The surface this antibody covered on its target, Aquaporin Z from Streptococcus, was mostly helical. It combined a broad hydrophobic stretch, rich in leucine and phenylalanine, with a charged patch and a few loop residues at the edges.

The target sequence, which may be a single domain of the protein: MKEFLMEKIQTSQPYTNAELAWLLENIGHPVPAIRDELVYASFCHIFLEGLVTREQAQSLLQFSQETSPLSLESSTLK

The starting antibody Fv, heavy and light variable domains: VH: EVKLVESGPELKKPGETVKISCKASGFKFTGYTVNWVKQAPGKGLKWMGWIFIFLGDPTYADDFKGRFAFSLETSASTAYLQINNLKNEDTATYFCARGLLLDRYMDYWGQGTTLTVSS VL: DIVMTQAPATLSVTPGDRVSLSCRASQSLDGFLYWYQQKSHESPRLLLKYVTELASGIPSRFSGSGSGSDFTLTINSVEPEDVGMYYCQNTLSLPKTFGGGTKLEIK

Computed backbone of the complex, before any changes:
């Protein structure tokens, strides 16, 4: 997944719920190259290029508003 | 260079309305959020909430639900803070700050807009 | 809401001193703790991210440590331009609460 998503930033392809779930699970990754250069950069790319549906974007917004994001069920993005 | 430039100082009376602007440049605006932070004179920083630029959806901290409204003019890369029915307790400096929806920090800040509300 | 408590409220030091500023959260933050510096009449600037990582352009005399709910900002050798307010911030959950701040001043 990691290597695939590193390459995907160079494209304008829509993101799947599985790919978004992986990115969400890695927001706090201890390796800066993964946390910043992959995860942070991917979300900037996604919102700039509109690479998610409105429903996916609303789910990401809901995730950001919850008090315990690490306890969020993956079904929110599935 | 990333910049956030806020509108100039405001002097208002109780009951009036103010609209503070935050113009962004040097980055791709729609990829981010704009946070608003209040600092009353001699006091600390208080997070007011943010607006998610991609959807145009604001999120407010509990203390700022009501008289406060975040909005956007995306074509002008500008975020707005509107405060209705001004009260003396609204006297403060208001900062805008860039973040990401799932952001962990606010990396670039505007210079602040000083609002004074007095009779 | 996560409560952020900073101590001391004011820290008076001599240039060259090694100083430490305390930040305590009401619950574990999983490393989602950031530090900001605000000099007099200026906007805040990001100082440290993820407890220990220097933000771009921040001098190496600044460092961060801690885990769970207890964190420390250290200035290895204080310089006169370091005078100002220092705030810690939680970003684990909303609201993104700030601590009350520590004022750093020169004797």
């Amino acid at each position: 997944m990691k290597e695939f998503l590193m390459e995907k930033i160079q494209t304008s392809q829509p993101y799947t719920n599985a790919e978004l779930a992986w990115l969400l699970e890695n927001i706090g990754h201890p390796v800066p190259a993964i946390r910043d250069e992959l995860v942070y950069a991917s979300f900037c790319h996604i919102f700039l290029e509109g690479l998610v549906t409105r429903e996916q974007a609303q789910s990401l917004l809901q995730f950001s508003q919850e008090t315990s994001p690490l306890s969020l069920e993956s079904s929110t993005l599935k | 260079e990333v910049k956030l430039v806020e509108s100039g100082p405001e002097l208002k009376k109780p009951g009036e309305t103010v609209k503070i602007s935050c113009k962004a440049s040097g980055f791709k605006f729609t990829g981010y959020t704009v946070n608003w932070v209040k600092q009353a004179p001699g006091k600390g920083l208080k997070w007011m909430g943010w607006i998610f630029i991609f959807l145009g959806d604001p999120t407010y901290a509990d203390d700022f639900k009501g008289r406060f409204a975040f909005s956007l003019e995306t074509s002008a890369s500008t975020a707005y803070l509107q405060i209705n029915n001004l009260k003396n307790e609204d006297t403060a400096t208001y900062f805008c700050a860039r973040g990401l929806l799932l952001d962990r920090y606010m990396d670039y800040w505007g210079q602040g807009t000083t609002l004074t509300v007095s009779s | 809401d996560i409560v952020m408590t900073q101590a001391p409220a004011t820290l008076s030091v001599t240039p060259g001193d090694r100083v430490s500023l305390s930040c305590r959260a009401s619950q574990s933050l999983d490393g989602f703790l950031y530090w900001y510096q605000q000099k007099s009449h200026e906007s805040p600037r990001l100082l440290l991210k993820y407890v220990t990582e220097l933000a771009s352009g921040i001098p190496s005399r600044f460092s961060g440590s801690g885990s769970g709910s207890d964190f420390t900002l250290t200035i290895n050798s204080v310089e006169p331009e370091d005078v100002g307010m220092y705030y810690c911030q939680n970003t684990l959950s909303l609201p993104k609460t700030f601590g009350g701040g520590t004022k750093l001043e020169i004797k």

Numbering runs sequentially along each chain, and antibody residues are labelled heavy or light. Every structure and every effect on binding described here came from computation, not from experiment.

At the start, heavy CDR-H3 reached target residues including Phe43, Leu60 and Phe63, while CDR-H2 covered the target's Phe47, Ala57 and Leu61. The light chain faced the target's Arg35 and Asp36 on one side and Gln65 and Thr67 on the other. Each variant was made from the incumbent, the best design so far, and compared with it.

## Variant 1: light 93

Swapping light Ser93 to Gln, in CDR-L3, increased predicted affinity. The serine had touched target Thr67 and hydrogen-bonded to its backbone. Glutamine kept the contact but lost the bond, while heavy Asp103 came to rest against target Tyr40. These changes do not clearly explain the gain. The variant became the incumbent.

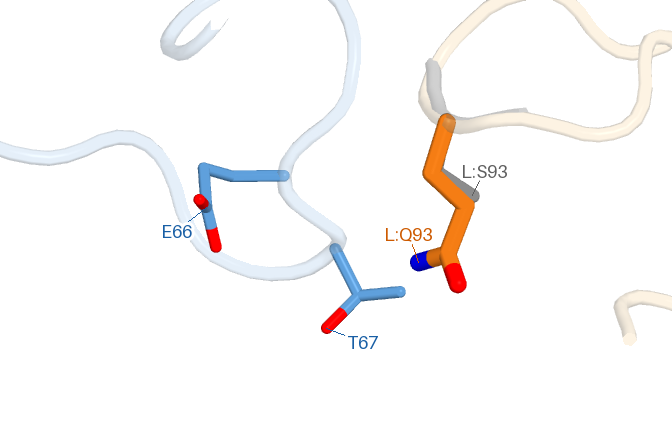
Light Ser93 to Gln near target Glu66 and Thr67, with the old side chain in gray, the new one in orange and target residues in blue. Throughout, dashed lines are the polar contacts of just the one model drawn; the text follows the consensus of the predictions, so the two can differ.

## Variant 2: heavy 100 and light 32

Heavy Leu100 to Ile, together with light Phe32 to Ala, decreased predicted affinity. In CDR-H3, the leucine had lain against target Tyr40 and Cys44, whereas isoleucine reached only Tyr40. In CDR-L1, alanine gave up the phenylalanine's faint contact with target Gly28. Either swap could have been responsible, and both were dropped.

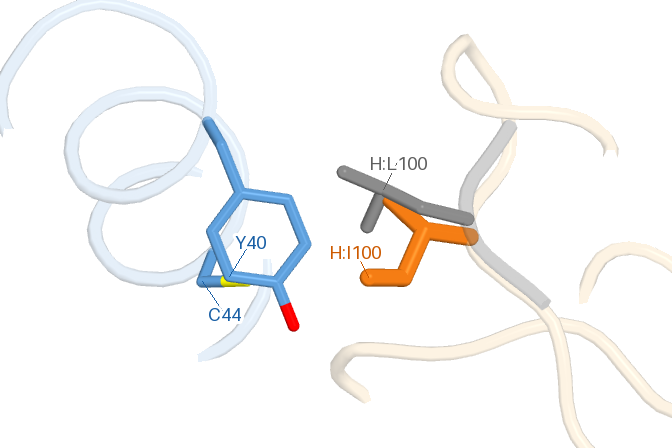
Heavy Leu100 to Ile beside target Tyr40 and Cys44.

## Variant 3: heavy 102

Predicted affinity increased when heavy Leu102, in CDR-H3, was changed to Phe. The leucine had sat among target Leu24, Ile27, Phe43, Phe63 and Ser64. Phenylalanine kept all of these neighbours and also reached Leu60. The larger, flat ring probably filled this hydrophobic pocket more completely, and it was carried forward.

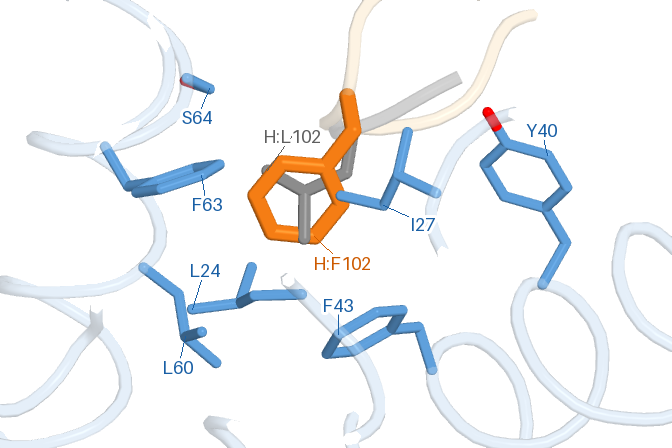
Heavy Leu102 to Phe among target Leu24, Ile27, Tyr40, Phe43, Leu60, Phe63 and Ser64.

## Variant 4: heavy 55

Heavy Leu55 to Gln, in CDR-H2, brought a large decrease in predicted affinity. Leucine had stretched across target Arg54, Ala57, Gln58 and Leu61. Glutamine stayed against Ala57 and hydrogen-bonded to Gln58 and its backbone, but let go of Arg54 and Leu61. Exposed hydrogen bonds compete with water, so they may have been a poor trade for nonpolar packing. The leucine stayed.

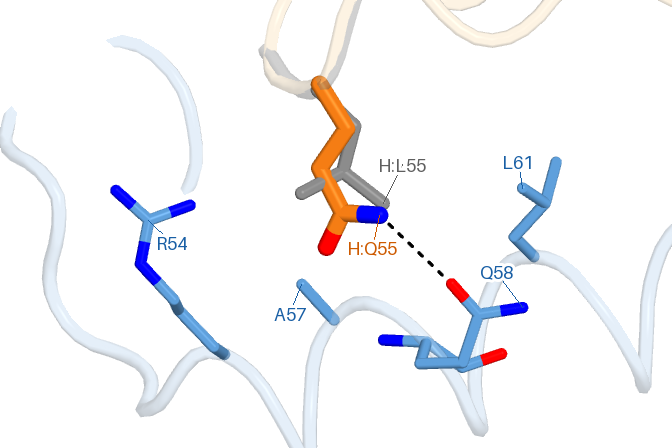
Heavy Leu55 to Gln with target Arg54, Ala57, Gln58 and Leu61.

## Variant 5: heavy 102

With heavy Phe102 swapped to Trp, predicted affinity decreased sharply. Tryptophan still met target Ile27 and Phe43 and picked up Phe47, but it lost Leu24, Leu60, Phe63 and Ser64. The double ring was probably too bulky to sit where phenylalanine had, so the incumbent stood.

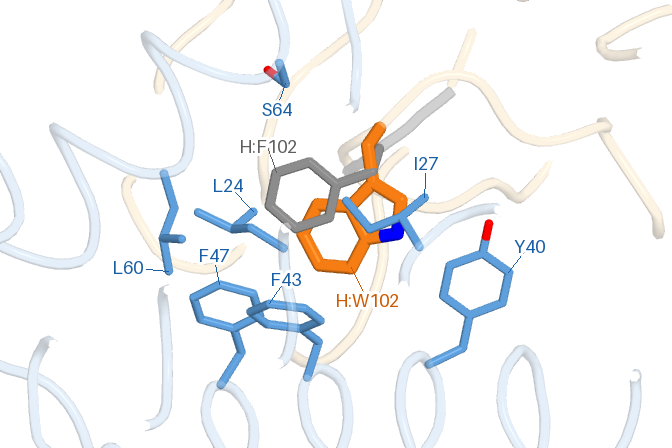
Heavy Phe102 to Trp with target Leu24, Ile27, Tyr40, Phe43, Phe47, Leu60 and Ser64.

## Variant 6: heavy 54

Changing heavy Phe54 to Trp in CDR-H2 decreased predicted affinity. Phenylalanine had nestled against target Phe47, Gly50, Val52 and Ala57, where a helix gives way to a loop. Tryptophan kept Phe47 and Ala57 and added a hydrogen bond to the Phe47 backbone, but left Gly50 and Val52. The smaller ring seemed to suit that corner better, and it was retained.

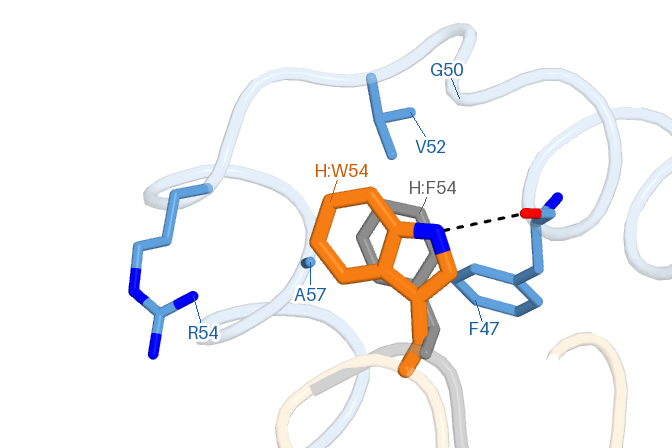
Heavy Phe54 to Trp near target Phe47, Gly50, Val52, Arg54 and Ala57.

## Variant 7: light 50

Light Tyr50 to Glu, in CDR-L2, decreased predicted affinity by a wide margin. Tyrosine had leaned on target Arg35 and hydrogen-bonded to target Tyr40. Glutamate stayed against Arg35 and formed a salt bridge with it, but the bond to Tyr40 disappeared. Losing the ring may have been costly, as may adding negative charge near light Glu53 and target Asp36. The swap was discarded.

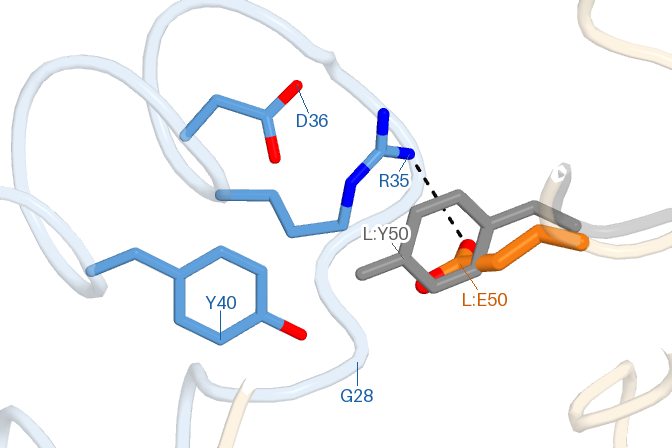
Light Tyr50 to Glu with target Gly28, Arg35, Asp36 and Tyr40.

## Variant 8: light 94

A decrease in predicted affinity followed the swap of light Leu94 to Ser in CDR-L3. Leucine had rested on target Gln65, while serine only brushed Ser64 and Gln65. Even a polar residue such as glutamine offers carbon atoms to pack against, and serine was probably too short to use them. Leucine remained.

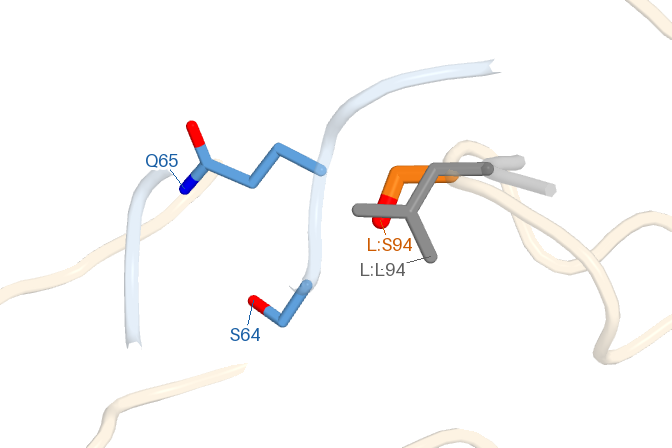
Light Leu94 to Ser beside target Ser64 and Gln65.

## Variant 9: heavy 30 and 31

Heavy Thr30 to Ile and heavy Gly31 to Pro, both in CDR-H1, together increased predicted affinity. Position 30 stayed marginal, with threonine grazing target Phe47 and Leu48 and isoleucine only Phe47. At 31, glycine's glancing contacts gave way to a proline seated against target Cys44 and Leu48. Elsewhere, heavy Tyr32 left Cys44 and heavy Thr59 settled against target Gln65.

Proline adds nonpolar surface and can stiffen a loop, which offers a plausible explanation, but neither swap was tested alone. Both entered the incumbent.

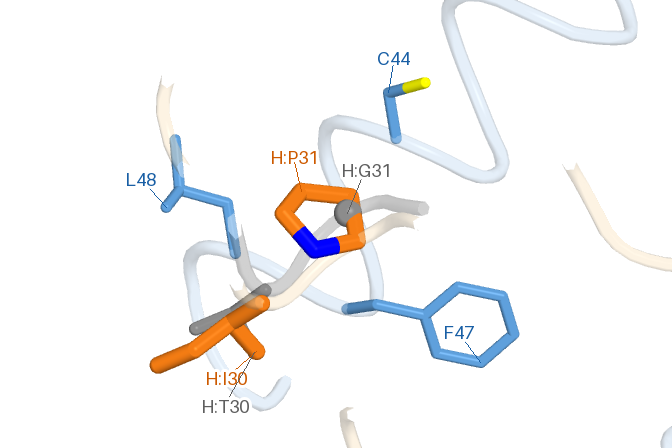
Heavy Thr30 to Ile and Gly31 to Pro with target Cys44, Phe47 and Leu48.

## Variant 10: heavy 102

Replacing heavy Phe102 with Arg caused a steep decrease in predicted affinity. The complex could no longer be modelled reliably, so the arginine's contacts are unknown. Phenylalanine had been surrounded by mostly hydrophobic side chains, and burying a charge there would be expected to cost a great deal. The incumbent was unchanged.

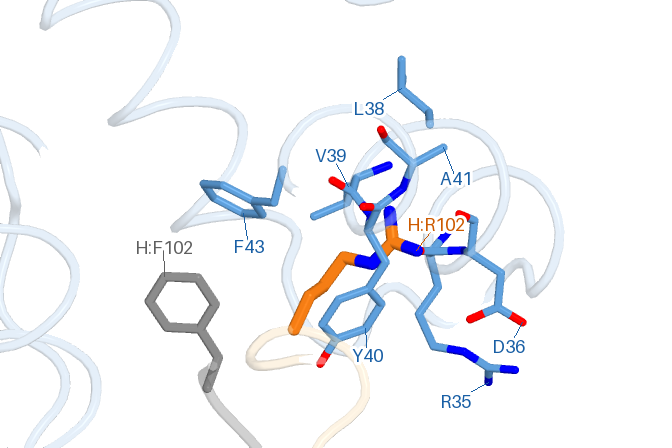
Heavy Phe102 to Arg, laid onto the incumbent's pose, with target Arg35, Asp36, Leu38, Val39, Tyr40, Ala41 and Phe43.

## Variant 11: heavy 57 and 102

When heavy Asp57 to Pro was combined with heavy Phe102 to Ile, predicted affinity decreased greatly. Again there was no trustworthy arrangement of the complex to inspect. The aspartate, in CDR-H2, had touched target Leu61, and the phenylalanine had occupied the hydrophobic pocket. Proline might have distorted its loop, or the branched isoleucine might have fitted the pocket poorly. Neither was kept.

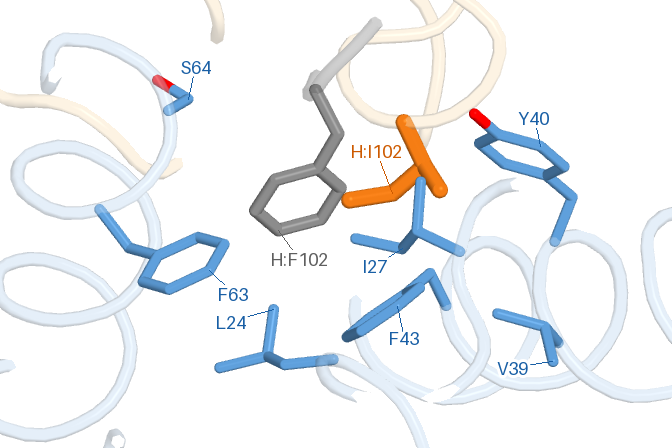
Heavy Phe102 to Ile, laid onto the incumbent's pose, with target Leu24, Ile27, Val39, Tyr40, Phe43, Phe63 and Ser64.

## Variant 12: heavy 101

Heavy Leu101 to Phe, in CDR-H3, decreased predicted affinity. The ring kept leucine's contacts with target Phe47, Leu60, Leu61 and Ser64 and added Phe43. Its neighbours shifted, however: heavy Phe102 lost target Leu24, heavy Leu100 lost target Cys44, and heavy Asp103 came close to the like-charged target Asp36. The extra bulk seemed to disturb the rest of the loop, and the variant was set aside.

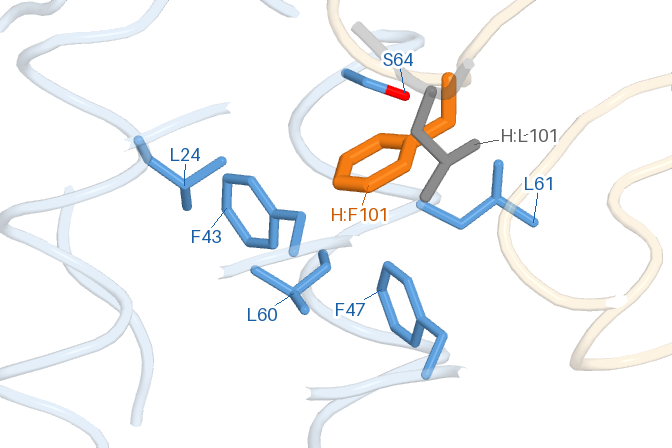
Heavy Leu101 to Phe among target Leu24, Phe43, Phe47, Leu60, Leu61 and Ser64.

## Variant 13: heavy 54 and 100

Pairing heavy Phe54 to Trp with heavy Leu100 to Tyr left predicted affinity about the same. Tryptophan again bonded to the backbone of target Phe47 and lost Gly50 and Val52, this time also reaching Arg54. Tyrosine kept target Tyr40 and traded Cys44 for Phe43. Since Trp54 alone had been unfavorable, the tyrosine may have compensated, though the incumbent had changed in between. Neither swap was adopted.

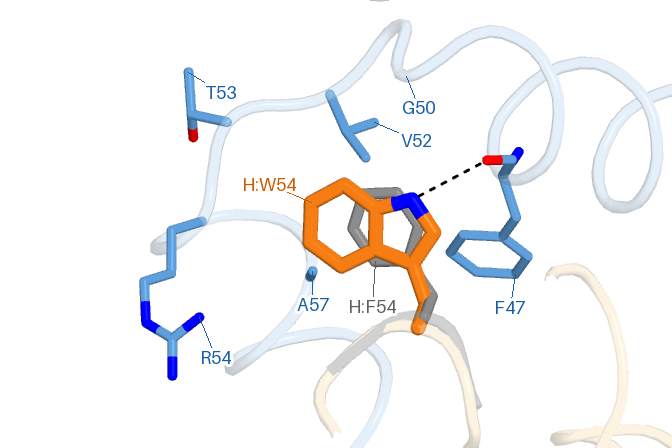
Heavy Phe54 to Trp with target Phe47, Gly50, Val52, Thr53, Arg54 and Ala57.

## Variant 14: heavy 104 and light 32

The combination of heavy Arg104 to Ile and light Phe32 to Leu decreased predicted affinity. The CDR-H3 arginine had formed a salt bridge with target Asp36 and lain against Tyr40, while the phenylalanine had by now settled against target Ile27 and Gly28. Neither replacement held a lasting contact with the target. The cost could not be divided between them, and both original residues stayed.

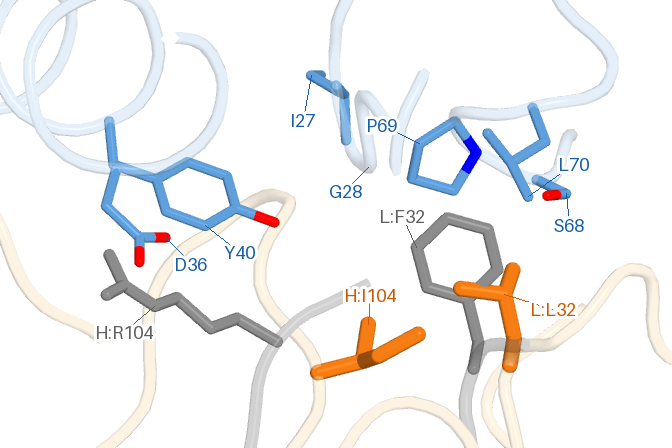
Heavy Arg104 to Ile and light Phe32 to Leu with target Ile27, Gly28, Asp36, Tyr40, Ser68, Pro69 and Leu70.

## Variant 15: heavy 104 and light 53

Predicted affinity decreased with heavy Arg104 to Pro plus light Glu53 to Thr. Proline lost the arginine's hold on target Asp36 and Tyr40. In CDR-L2, threonine removed the glutamate's like-charge approach to Asp36, but reduced its salt bridge with target Arg35 to a hydrogen bond. Giving up these charge pairs is a likely explanation, though proline may also have reshaped CDR-H3. The pair was rejected.

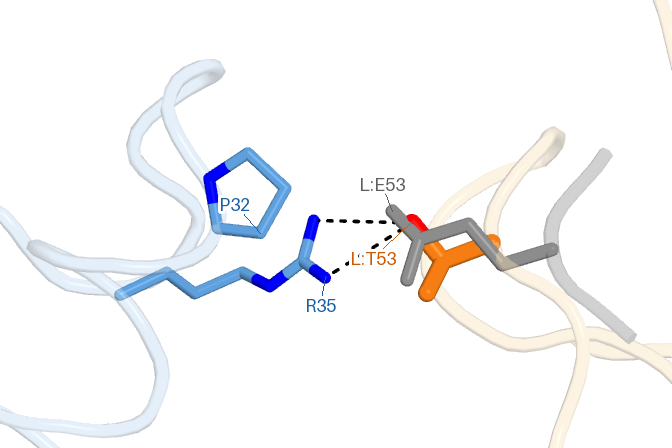
Light Glu53 to Thr near target Pro32 and Arg35.

## Variant 16: heavy 101

Trimming heavy Leu101 to Ala produced a large decrease in predicted affinity. Where leucine had pressed against target Phe47, Leu60, Leu61 and Ser64, alanine merely skimmed Tyr40, Phe43 and Phe47. Heavy Phe102 picked up target Phe47 and Leu61, while heavy Trp50, Phe54 and Leu55 each lost some contact. A methyl group probably left a gap that this rearrangement could not make good, and leucine kept its place.

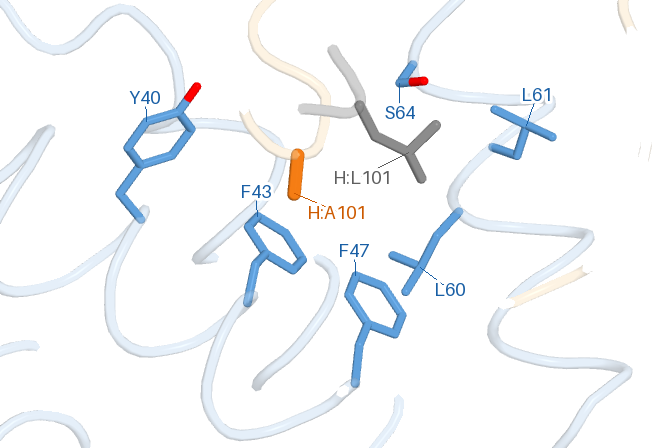
Heavy Leu101 to Ala with target Tyr40, Phe43, Phe47, Leu60, Leu61 and Ser64.

## Variant 17: heavy 100

Heavy Leu100 to Thr made little difference to predicted affinity. Threonine kept the contact with target Tyr40 and lost the one with Cys44, as isoleucine had in variant 2. That suggests the reach to Cys44 was dispensable, at least with heavy Pro31 in place. The incumbent held.

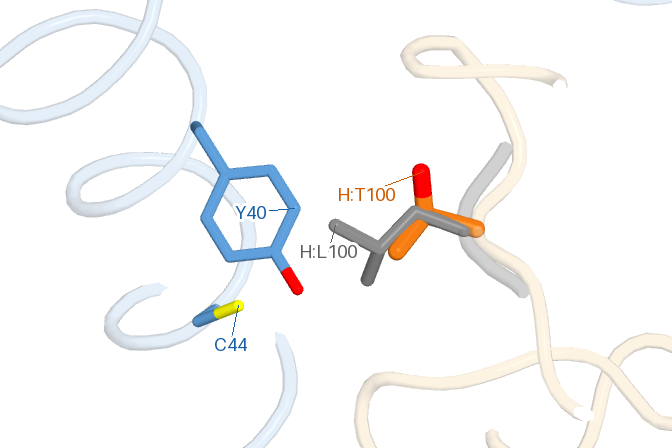
Heavy Leu100 to Thr beside target Tyr40 and Cys44.

## Variant 18: heavy 30

Predicted affinity was essentially unchanged by heavy Ile30 to Leu. Isoleucine had only grazed target Phe47, and leucine just as lightly grazed Phe47 and Leu48. Side-chain shape seemed to matter little at this edge, and isoleucine was retained.

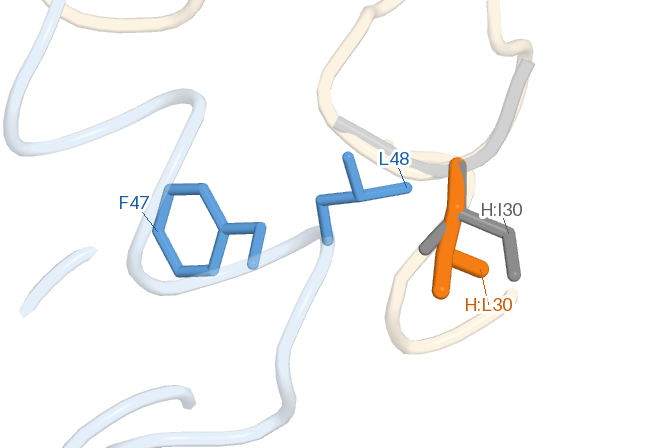
Heavy Ile30 to Leu near target Phe47 and Leu48.

## What this target wants from a binder

The best design overall was variant 9, carrying heavy Thr30 to Ile, Gly31 to Pro and Leu102 to Phe, along with light Ser93 to Gln. Its predicted affinity was far higher than that of the starting antibody, and its interface was modelled with confidence.

Its sequence: VH: EVKLVESGPELKKPGETVKISCKASGFKFIPYTVNWVKQAPGKGLKWMGWIFIFLGDPTYADDFKGRFAFSLETSASTAYLQINNLKNEDTATYFCARGLLFDRYMDYWGQGTTLTVSS VL: DIVMTQAPATLSVTPGDRVSLSCRASQSLDGFLYWYQQKSHESPRLLLKYVTELASGIPSRFSGSGSGSDFTLTINSVEPEDVGMYYCQNTLQLPKTFGGGTKLEIK

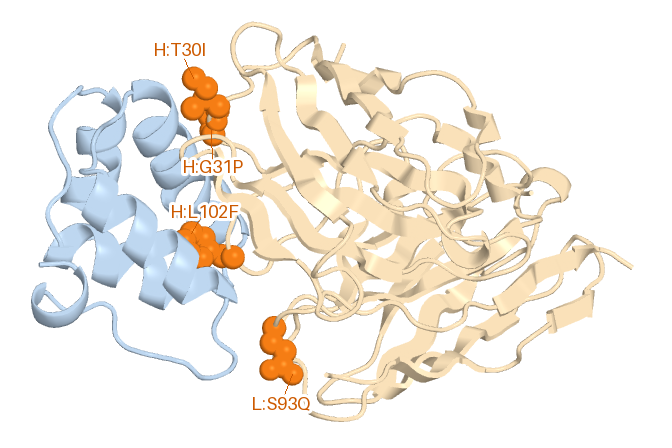
The final complex, with the target in pale blue, the antibody in pale orange and side chains that differ from the start as orange spheres.

The predictions favor a hydrophobic core of carefully sized side chains. Heavy 102 did best as phenylalanine, in the pocket lined by target Leu24, Ile27, Phe43, Leu60 and Phe63. Heavy 101 preferred leucine to a larger or smaller residue against target Phe47, Leu60 and Leu61. Heavy Phe54 and Leu55 extended this nonpolar cover toward target Val52 and Ala57.

Around the core, the predictions favor light Tyr50 against target Arg35, light Leu94 against Gln65 and light Gln93 beside Thr67. With less certainty, because these swaps came in pairs, they also favor heavy Pro31 against target Cys44 and Leu48, light Phe32 by Ile27 and Gly28, and salt bridges from heavy Arg104 to Asp36 and light Glu53 to Arg35. Heavy 30 and 100 appeared more tolerant.

The predictions argue against tryptophan or arginine at heavy 102, against shrinking heavy 101 or light 94, and against trading a well-seated leucine or aromatic ring for a new polar bond. At heavy 55 and light 50, such trades added hydrogen bonds or a salt bridge, yet sharply decreased predicted affinity.